The target was the polymerase beta nucleotidyltransferase domain-containing protein from bacteria.

Target sequence: MDRRQSYLERVHQIVLQHLKGQPVRVYLFGSWVRGDAQRTSDIDIAILPFGPLPPGLLSHLQEALEESYVPYPIEMVDLSQTDVAFRRRVIEEGILWSD

Starting nanobody (VHH), numbered sequentially along the chain: QVQLVESGGGLVQAGGSLRLSCAASGFTSDPFFAAWYRQAPGKEREWVAAIVFGVDDTKYADSVKGRFTISRDNAKNTVYLQMNSLKPEDTAVYYCYVREGGEYWGQGTQVTVSA

Predicted structure:
């Protein structure tokens, strides 16, 4: 397994574990989806909430990602805070990570 | 001011269908999402289904997947819950929920599914 793909899988599992049972959809987007990720490219993760989330859940997830020893910047975006055009693009072009 | 009015509840035999409506008014901008919740006697209110406006992406609780469908009508500013293959376990008061600046709940509509 490529080391970059191994790190991506670690991020994926951390995200799924922290969001288990929550009414959300999770997407990977950006350069990692397009196949042009470079050594300095961010891992871009988008959260689409379908209901209120427990207070502190997303900040705890951010903390877990920062402690994961993944050598890429990890950016997490809450799609409820973005404009509709960006949200649509992420949903249409991203890789669905959740169920 | 925001108002939500549910309708379409009632008594139905197991295996039957109902369509719930949530008519919304008073929003100054498009809400981000709408959802249906339900509360059975003696239980906590639980999330059932939601739709994100603008992209019409939907998500369902496992207990209703394949039987319930959430949808919206932009022209009527109305959200629907089509409930098929109803079971006695679906008996509950169903609430419409919308988030736009704040949280808004309807008064609820009773759904009763008899064996």
């Amino acid at each position: 397994m490529d080391r970059r793909q191994s790190y991506l899988e670690r991020v994926h599992q951390i995200v799924l574990q922290h969001l288990k049972g929550q009414p959300v959809r999770v997407y990977l987007f950006g350069s990692w989806v397009r196949g042009d990720a470079q050594r300095t490219s961010d891992i871009d993760i988008a959260i689409l909430p379908f209901g209120p989330l427990p207070p502190g859940l997303l900040s705890h997830l951010q903390e877990a990602l920062e402690e994961s020893y993944v050598p890429y910047p990890i950016e997490m975006v809450d799609l409820s805070q973005t404009d509709v055009a960006f949200r649509r693009r992420v949903i249409e072009e991203g890789i669905l990570w959740s169920d | 001011q925001v108002q939500l009015v549910e309708s379409g509840g009632g008594l139905v035999q197991a295996g039957g269908s109902l369509r719930l409506s949530c008519a919304a008014s008073g929003f100054t901008s498009d809400p981000f999402f709408a959802a249906w919740y339900r509360q059975a006697p003696g239980k906590e209110r639980e999330w059932v289904a939601a739709i994100v406006f603008g992209v019409d992406d939907t998500k369902y609780a496992d207990s209703v997947k394949g039987r319930f469908t959430i949808s919206r009508d932009n022209a009527k500013n109305t959200v629907y819950l089509q409930m098929n293959s109803l079971k006695p376990e679906d008996t509950a008061v169903y609430y419409c929920y919308v988030r736009e600046g704040g949280e808004y709940w309807g008064q609820g509509t009773q759904v009763t599914v008899s064996a």

All structures and binding effects described here were computed predictions, not measurements.

## Candidate 1: A35->P/D57->E

With A35->P/D57->E, the binder was predicted to hold the target less firmly than the starting design did. Originally, A35 in CDR1 grazed target F50, while D57 in CDR2 lay against that ring and formed a salt bridge with target R25. The mutant could not be placed reliably, so its contacts offered no explanation, and it was discarded.

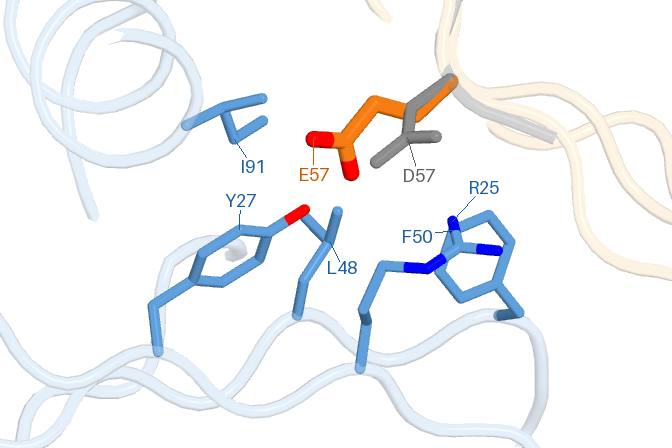
D57->E overlaid on the earlier pose, with the old side chain gray, the new one orange, and target R25, Y27, L48, F50 and I91 blue. Dashes in these pictures mark polar contacts in a single prediction; some don't hold up in repeat predictions, and the text doesn't count them.

## Candidate 2: F33->L/R99->F

Introduced into the starting design, F33->L/R99->F produced a large gain in predicted binding. In CDR1, F33 had rested on target F50 and G51, and the smaller leucine retained F50. In CDR3, R99 had no stable partner, whereas phenylalanine brushed target S80 and Q81. These modest changes did not explain the size of the gain, and neither mutation could be credited alone. Both were carried forward.

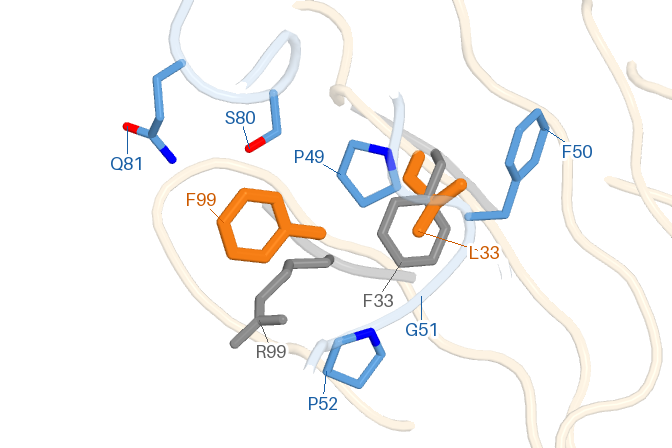
F33->L/R99->F with target P49, F50, G51, P52, S80 and Q81.

## Candidate 3: F32->L/Y97->V

The binder bearing F32->L/Y97->V was predicted to stick to the target less well than the best design so far. F32 in CDR1 had nestled among target L48, P49, S80 and R87; leucine met R87 and I91. In CDR3, valine lost the tyrosine's contact with target P52. The binder shifted, and its Y37 replaced its W47 in hydrogen bonding to the target F50 backbone. The new contacts apparently did not compensate for those lost, and neither mutation was kept.

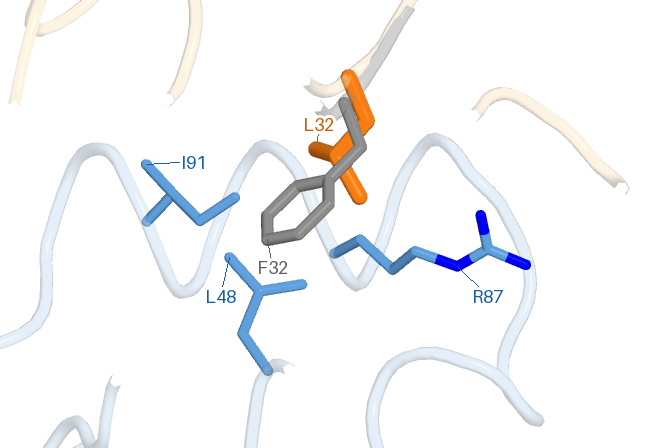
F32->L with target L48, R87 and I91, the old binder overlaid on the new pose.

## Candidate 4: V52->T/G54->R

With V52->T/G54->R, the modelled binder held the target less firmly. Both positions lay in CDR2. V52 had contacted target L48 and F50, but the more polar threonine kept only F50. G54 had skimmed target V84 and R88, and arginine settled against V84. Binder V55 also lost target I91, and binder D57 lost its salt bridge to target R25, suggesting a disturbance across the loop. The pair was dropped.

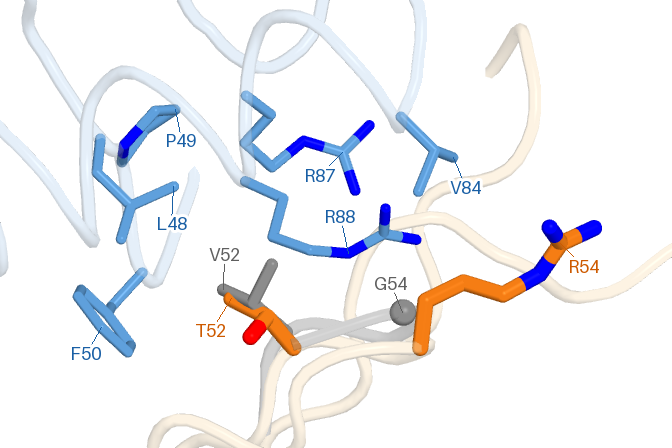
V52->T/G54->R with target L48, P49, F50, V84, R87 and R88.

## Candidate 5: V55->W/Y97->W

Introduced into the best design so far, V55->W/Y97->W caused a large loss in computed binding. V55 in CDR2 had fitted against target R88 and I91, and binder Y97 against target P52. No dependable binding arrangement emerged for the mutant, which was rejected. The bulky indole rings may have crowded the interface, although their effects could not be separated.

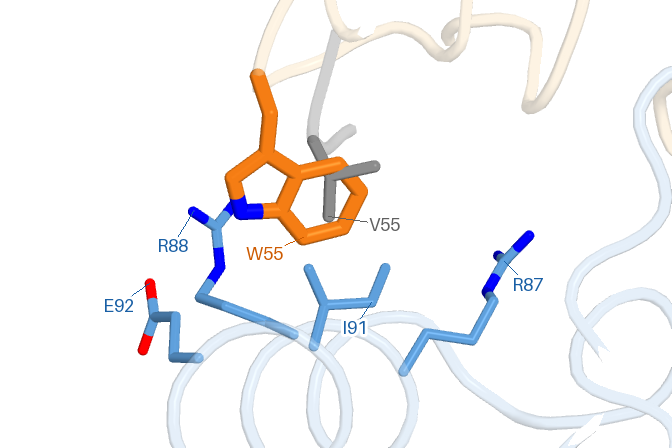
V55->W with target R87, R88, I91 and E92.

## Candidate 6: F32->L/E103->K

The binder bearing F32->L/E103->K was predicted to stick about as well as the best design so far. Leucine again gave up target L48, P49 and S80 and lay against R87 and I91. CDR3 position 103 traded a faint contact with target P52 for one with S80. The binder shifted, losing the hydrogen bond from its W47, while its L33, Y37 and W47 gained target L48, P52 and Q22, respectively. These exchanges may have balanced out, and the candidate was not adopted.

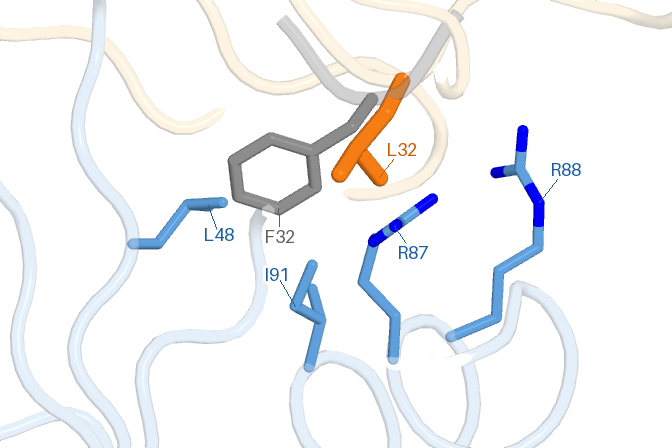
F32->L with target L48, R87, R88 and I91, the old binder overlaid on the new pose.

## Candidate 7: E103->I

With E103->I, the binder was expected to hold the target less firmly. Glutamate had only grazed target P52, and isoleucine found no lasting partner. So small a difference did not explain the loss, though a largely exposed position might suit a polar side chain better. Glutamate was retained.

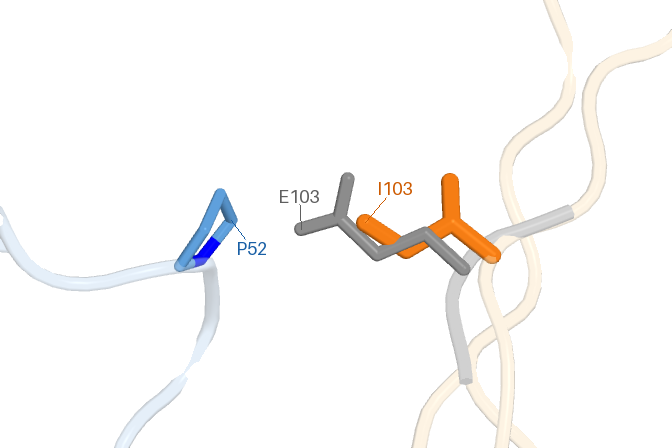
E103->I with target P52.

## Candidate 8: D57->E

Introduced into the best design so far, D57->E produced a gain in predicted binding. Glutamate preserved the salt bridge to target R25 and the contact with F50, and also reached target L48 and I91. Nearby, binder V55 gained target R87. The extra methylene probably let the side chain cover more hydrophobic surface while keeping its charge paired. The mutation was carried forward. This result pointed to A35->P as the likelier liability in candidate 1, although the backgrounds differed.

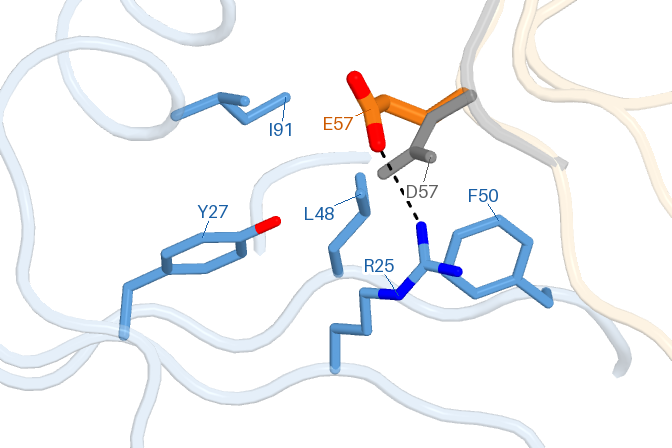
D57->E with target R25, Y27, L48, F50 and I91.

## Candidate 9: F32->G

The binder bearing F32->G was predicted to stick less well than the best design so far. The phenyl ring had contacted target L48, P49, L79, S80 and R87, whereas glycine made no persistent contact. Removing the side chain presumably left this partly hydrophobic patch uncovered and may have loosened CDR1. F32 stayed.

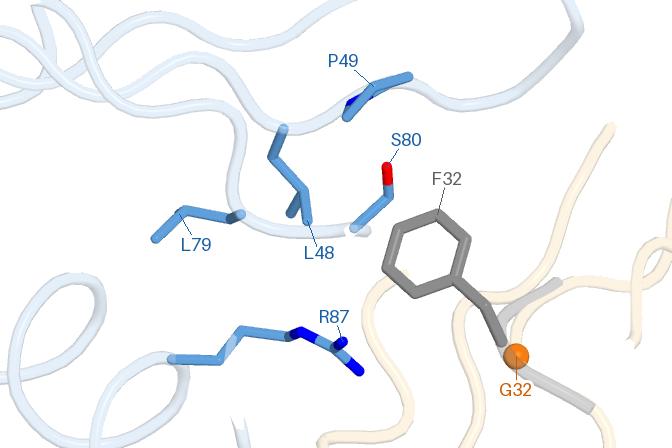
F32->G with target L48, P49, L79, S80 and R87.

## Candidate 10: Y97->W

With Y97->W, the modelled binder held the target less firmly. Tryptophan kept the tyrosine's contact with target P52 and added G51, but the binder's framework W47 no longer lay against target F50. The larger ring thus seemed to gain a local contact at the expense of a more useful one, and it was not kept.

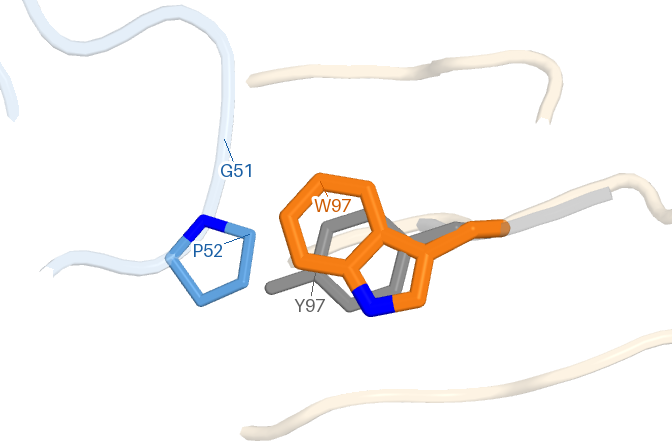
Y97->W with target G51 and P52.

## Candidate 11: F53->W

Introducing F53->W produced no net change in computed binding. Either aromatic residue at this CDR2 position made only glancing contact with target R87, so the added bulk probably lay outside the interface. Phenylalanine was retained.

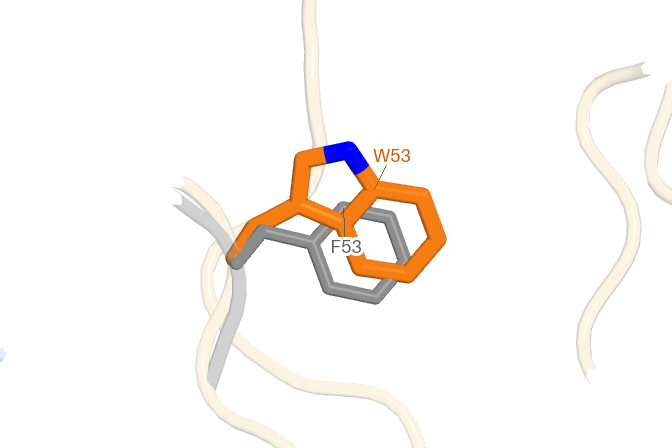
F53->W, with no target residue near enough to be drawn.

## Candidate 12: F32->G/E103->N

The binder bearing F32->G/E103->N was expected to stick less well than the best design so far. Glycine again forfeited target L48, P49, L79, S80 and R87, while asparagine brushed target P52 as glutamate had. Given candidate 9, the missing ring was the likely cause. Neither mutation was kept.

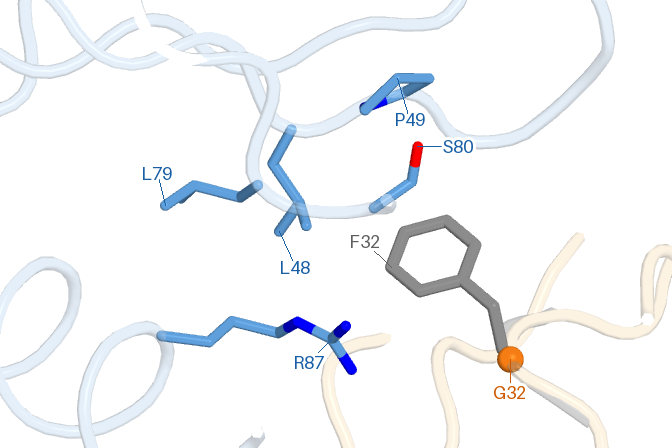
F32->G with target L48, P49, L79, S80 and R87.

## Candidate 13: L33->V/E103->N

With L33->V/E103->N, the binder was predicted to hold the target about as firmly as before. Leucine had contacted target F50 and G51 in the best design so far, and valine kept only F50. Asparagine preserved the light touch on target P52. A smaller aliphatic residue therefore appeared adequate at binder position 33, but the pair was not adopted.

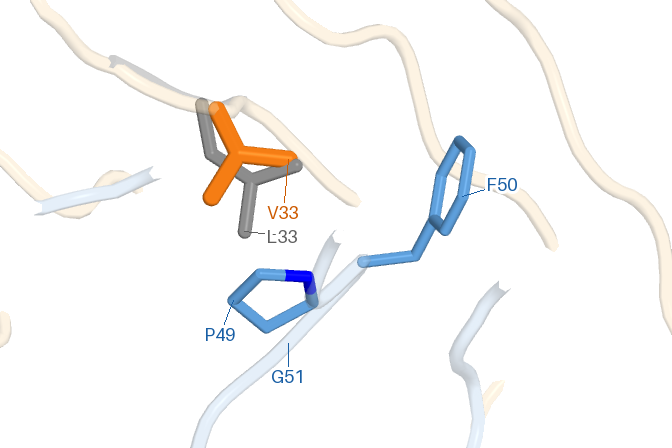
L33->V with target P49, F50 and G51.

## Candidate 14: F32->I

Introduced into the best design so far, F32->I produced a loss in predicted binding. Isoleucine retained target S80 but lost L48, P49, L79 and R87. Hydrophobicity alone seemed insufficient, probably because the beta-branched side chain lacked the reach of the flat ring. The mutation was rejected.

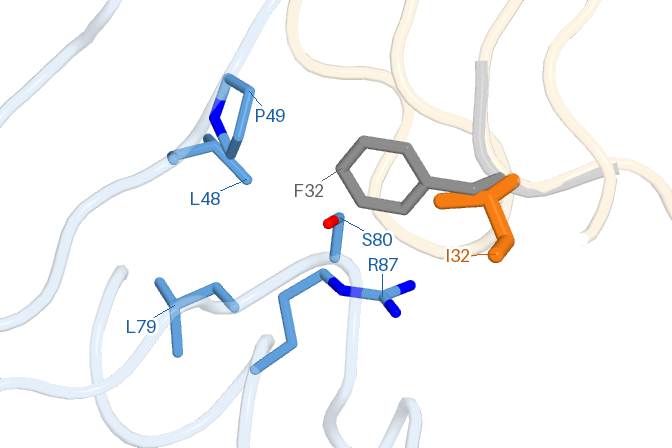
F32->I with target L48, P49, L79, S80 and R87.

## Candidate 15: F32->S/K59->I

The binder bearing F32->S/K59->I was predicted to stick far less well than the best design so far. Small, polar serine replaced the ring that had spanned target L48 to R87 in space, and isoleucine replaced a CDR2 lysine that had lain along target P23, V24 and F50. The mutant's position on the target was too uncertain to assign contacts. Disrupting both patches could account for the loss, but K59->I was never tested alone. The pair was discarded.

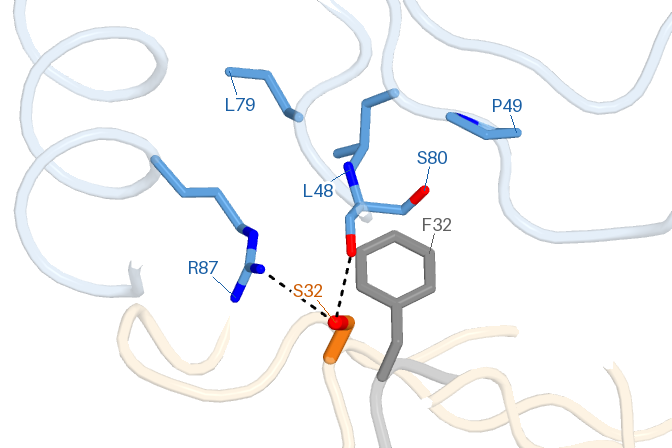
F32->S with target L48, P49, L79, S80 and R87.

## Candidate 16: Y97->F

With Y97->F, the modelled binder held the target about as firmly as before. Phenylalanine rested on target P52 as tyrosine had, and binder E103 made closer contact with that proline. The hydroxyl therefore appeared dispensable, but the mutation was not carried forward.

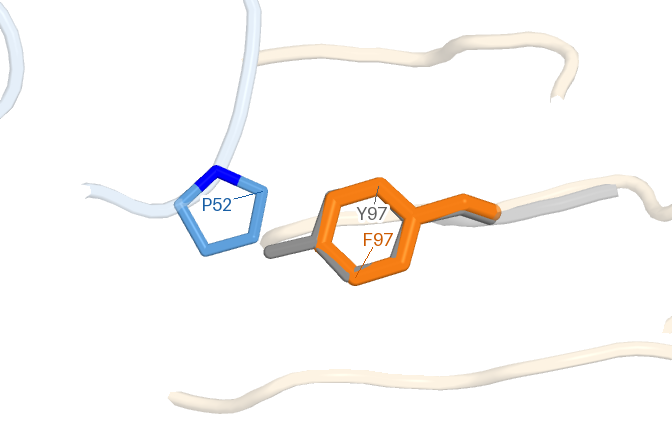
Y97->F with target P52.

## Final design and target preferences

The best design overall was candidate 8, which carried F33->L/D57->E/R99->F. It was predicted to bind far better than the starting design, with a confidently modelled interface.

Final sequence: QVQLVESGGGLVQAGGSLRLSCAASGFTSDPFLAAWYRQAPGKEREWVAAIVFGVDETKYADSVKGRFTISRDNAKNTVYLQMNSLKPEDTAVYYCYVFEGGEYWGQGTQVTVSA

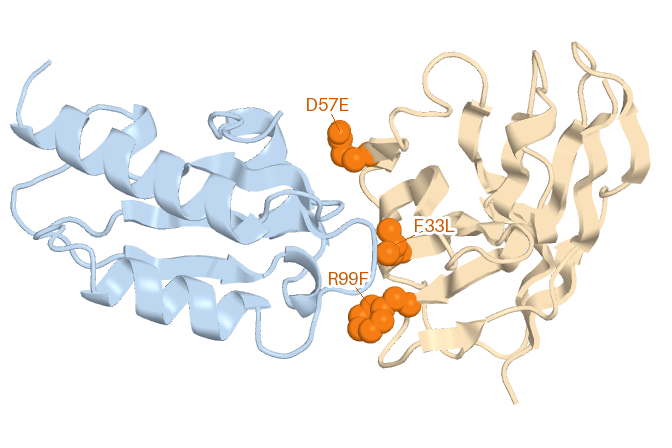
The final complex, with the target pale blue, the binder pale orange and the side chains changed by F33->L/D57->E/R99->F as orange spheres.

The predictions favored a binder that surrounded target F50 with the nonpolar surfaces of its L33, W47, A50, V52, E57 and K59, while its V55 lay against target R87, R88 and I91. Hydrogen bonds joined binder W47 to the target F50 backbone, and the backbones of binder G54 and T58 to target R88 and R25, respectively.

The preferred binder side chains were phenylalanine at 32, for the patch around target L48, L79 and R87; glutamate at 57, to pair with target R25 while reaching hydrophobic neighbors; and tyrosine or phenylalanine at 97, against target P52. An aliphatic residue at 33 was favored together with phenylalanine at 99, although their separate contributions remained unresolved.

The predictions disfavored glycine or isoleucine at 32, tryptophan at 97 and isoleucine at 103. Proline at 35, threonine at 52, arginine at 54, tryptophan at 55, isoleucine at 59, serine at 32 and valine at 97 appeared only in unfavorable pairs, so the case for avoiding each was less certain.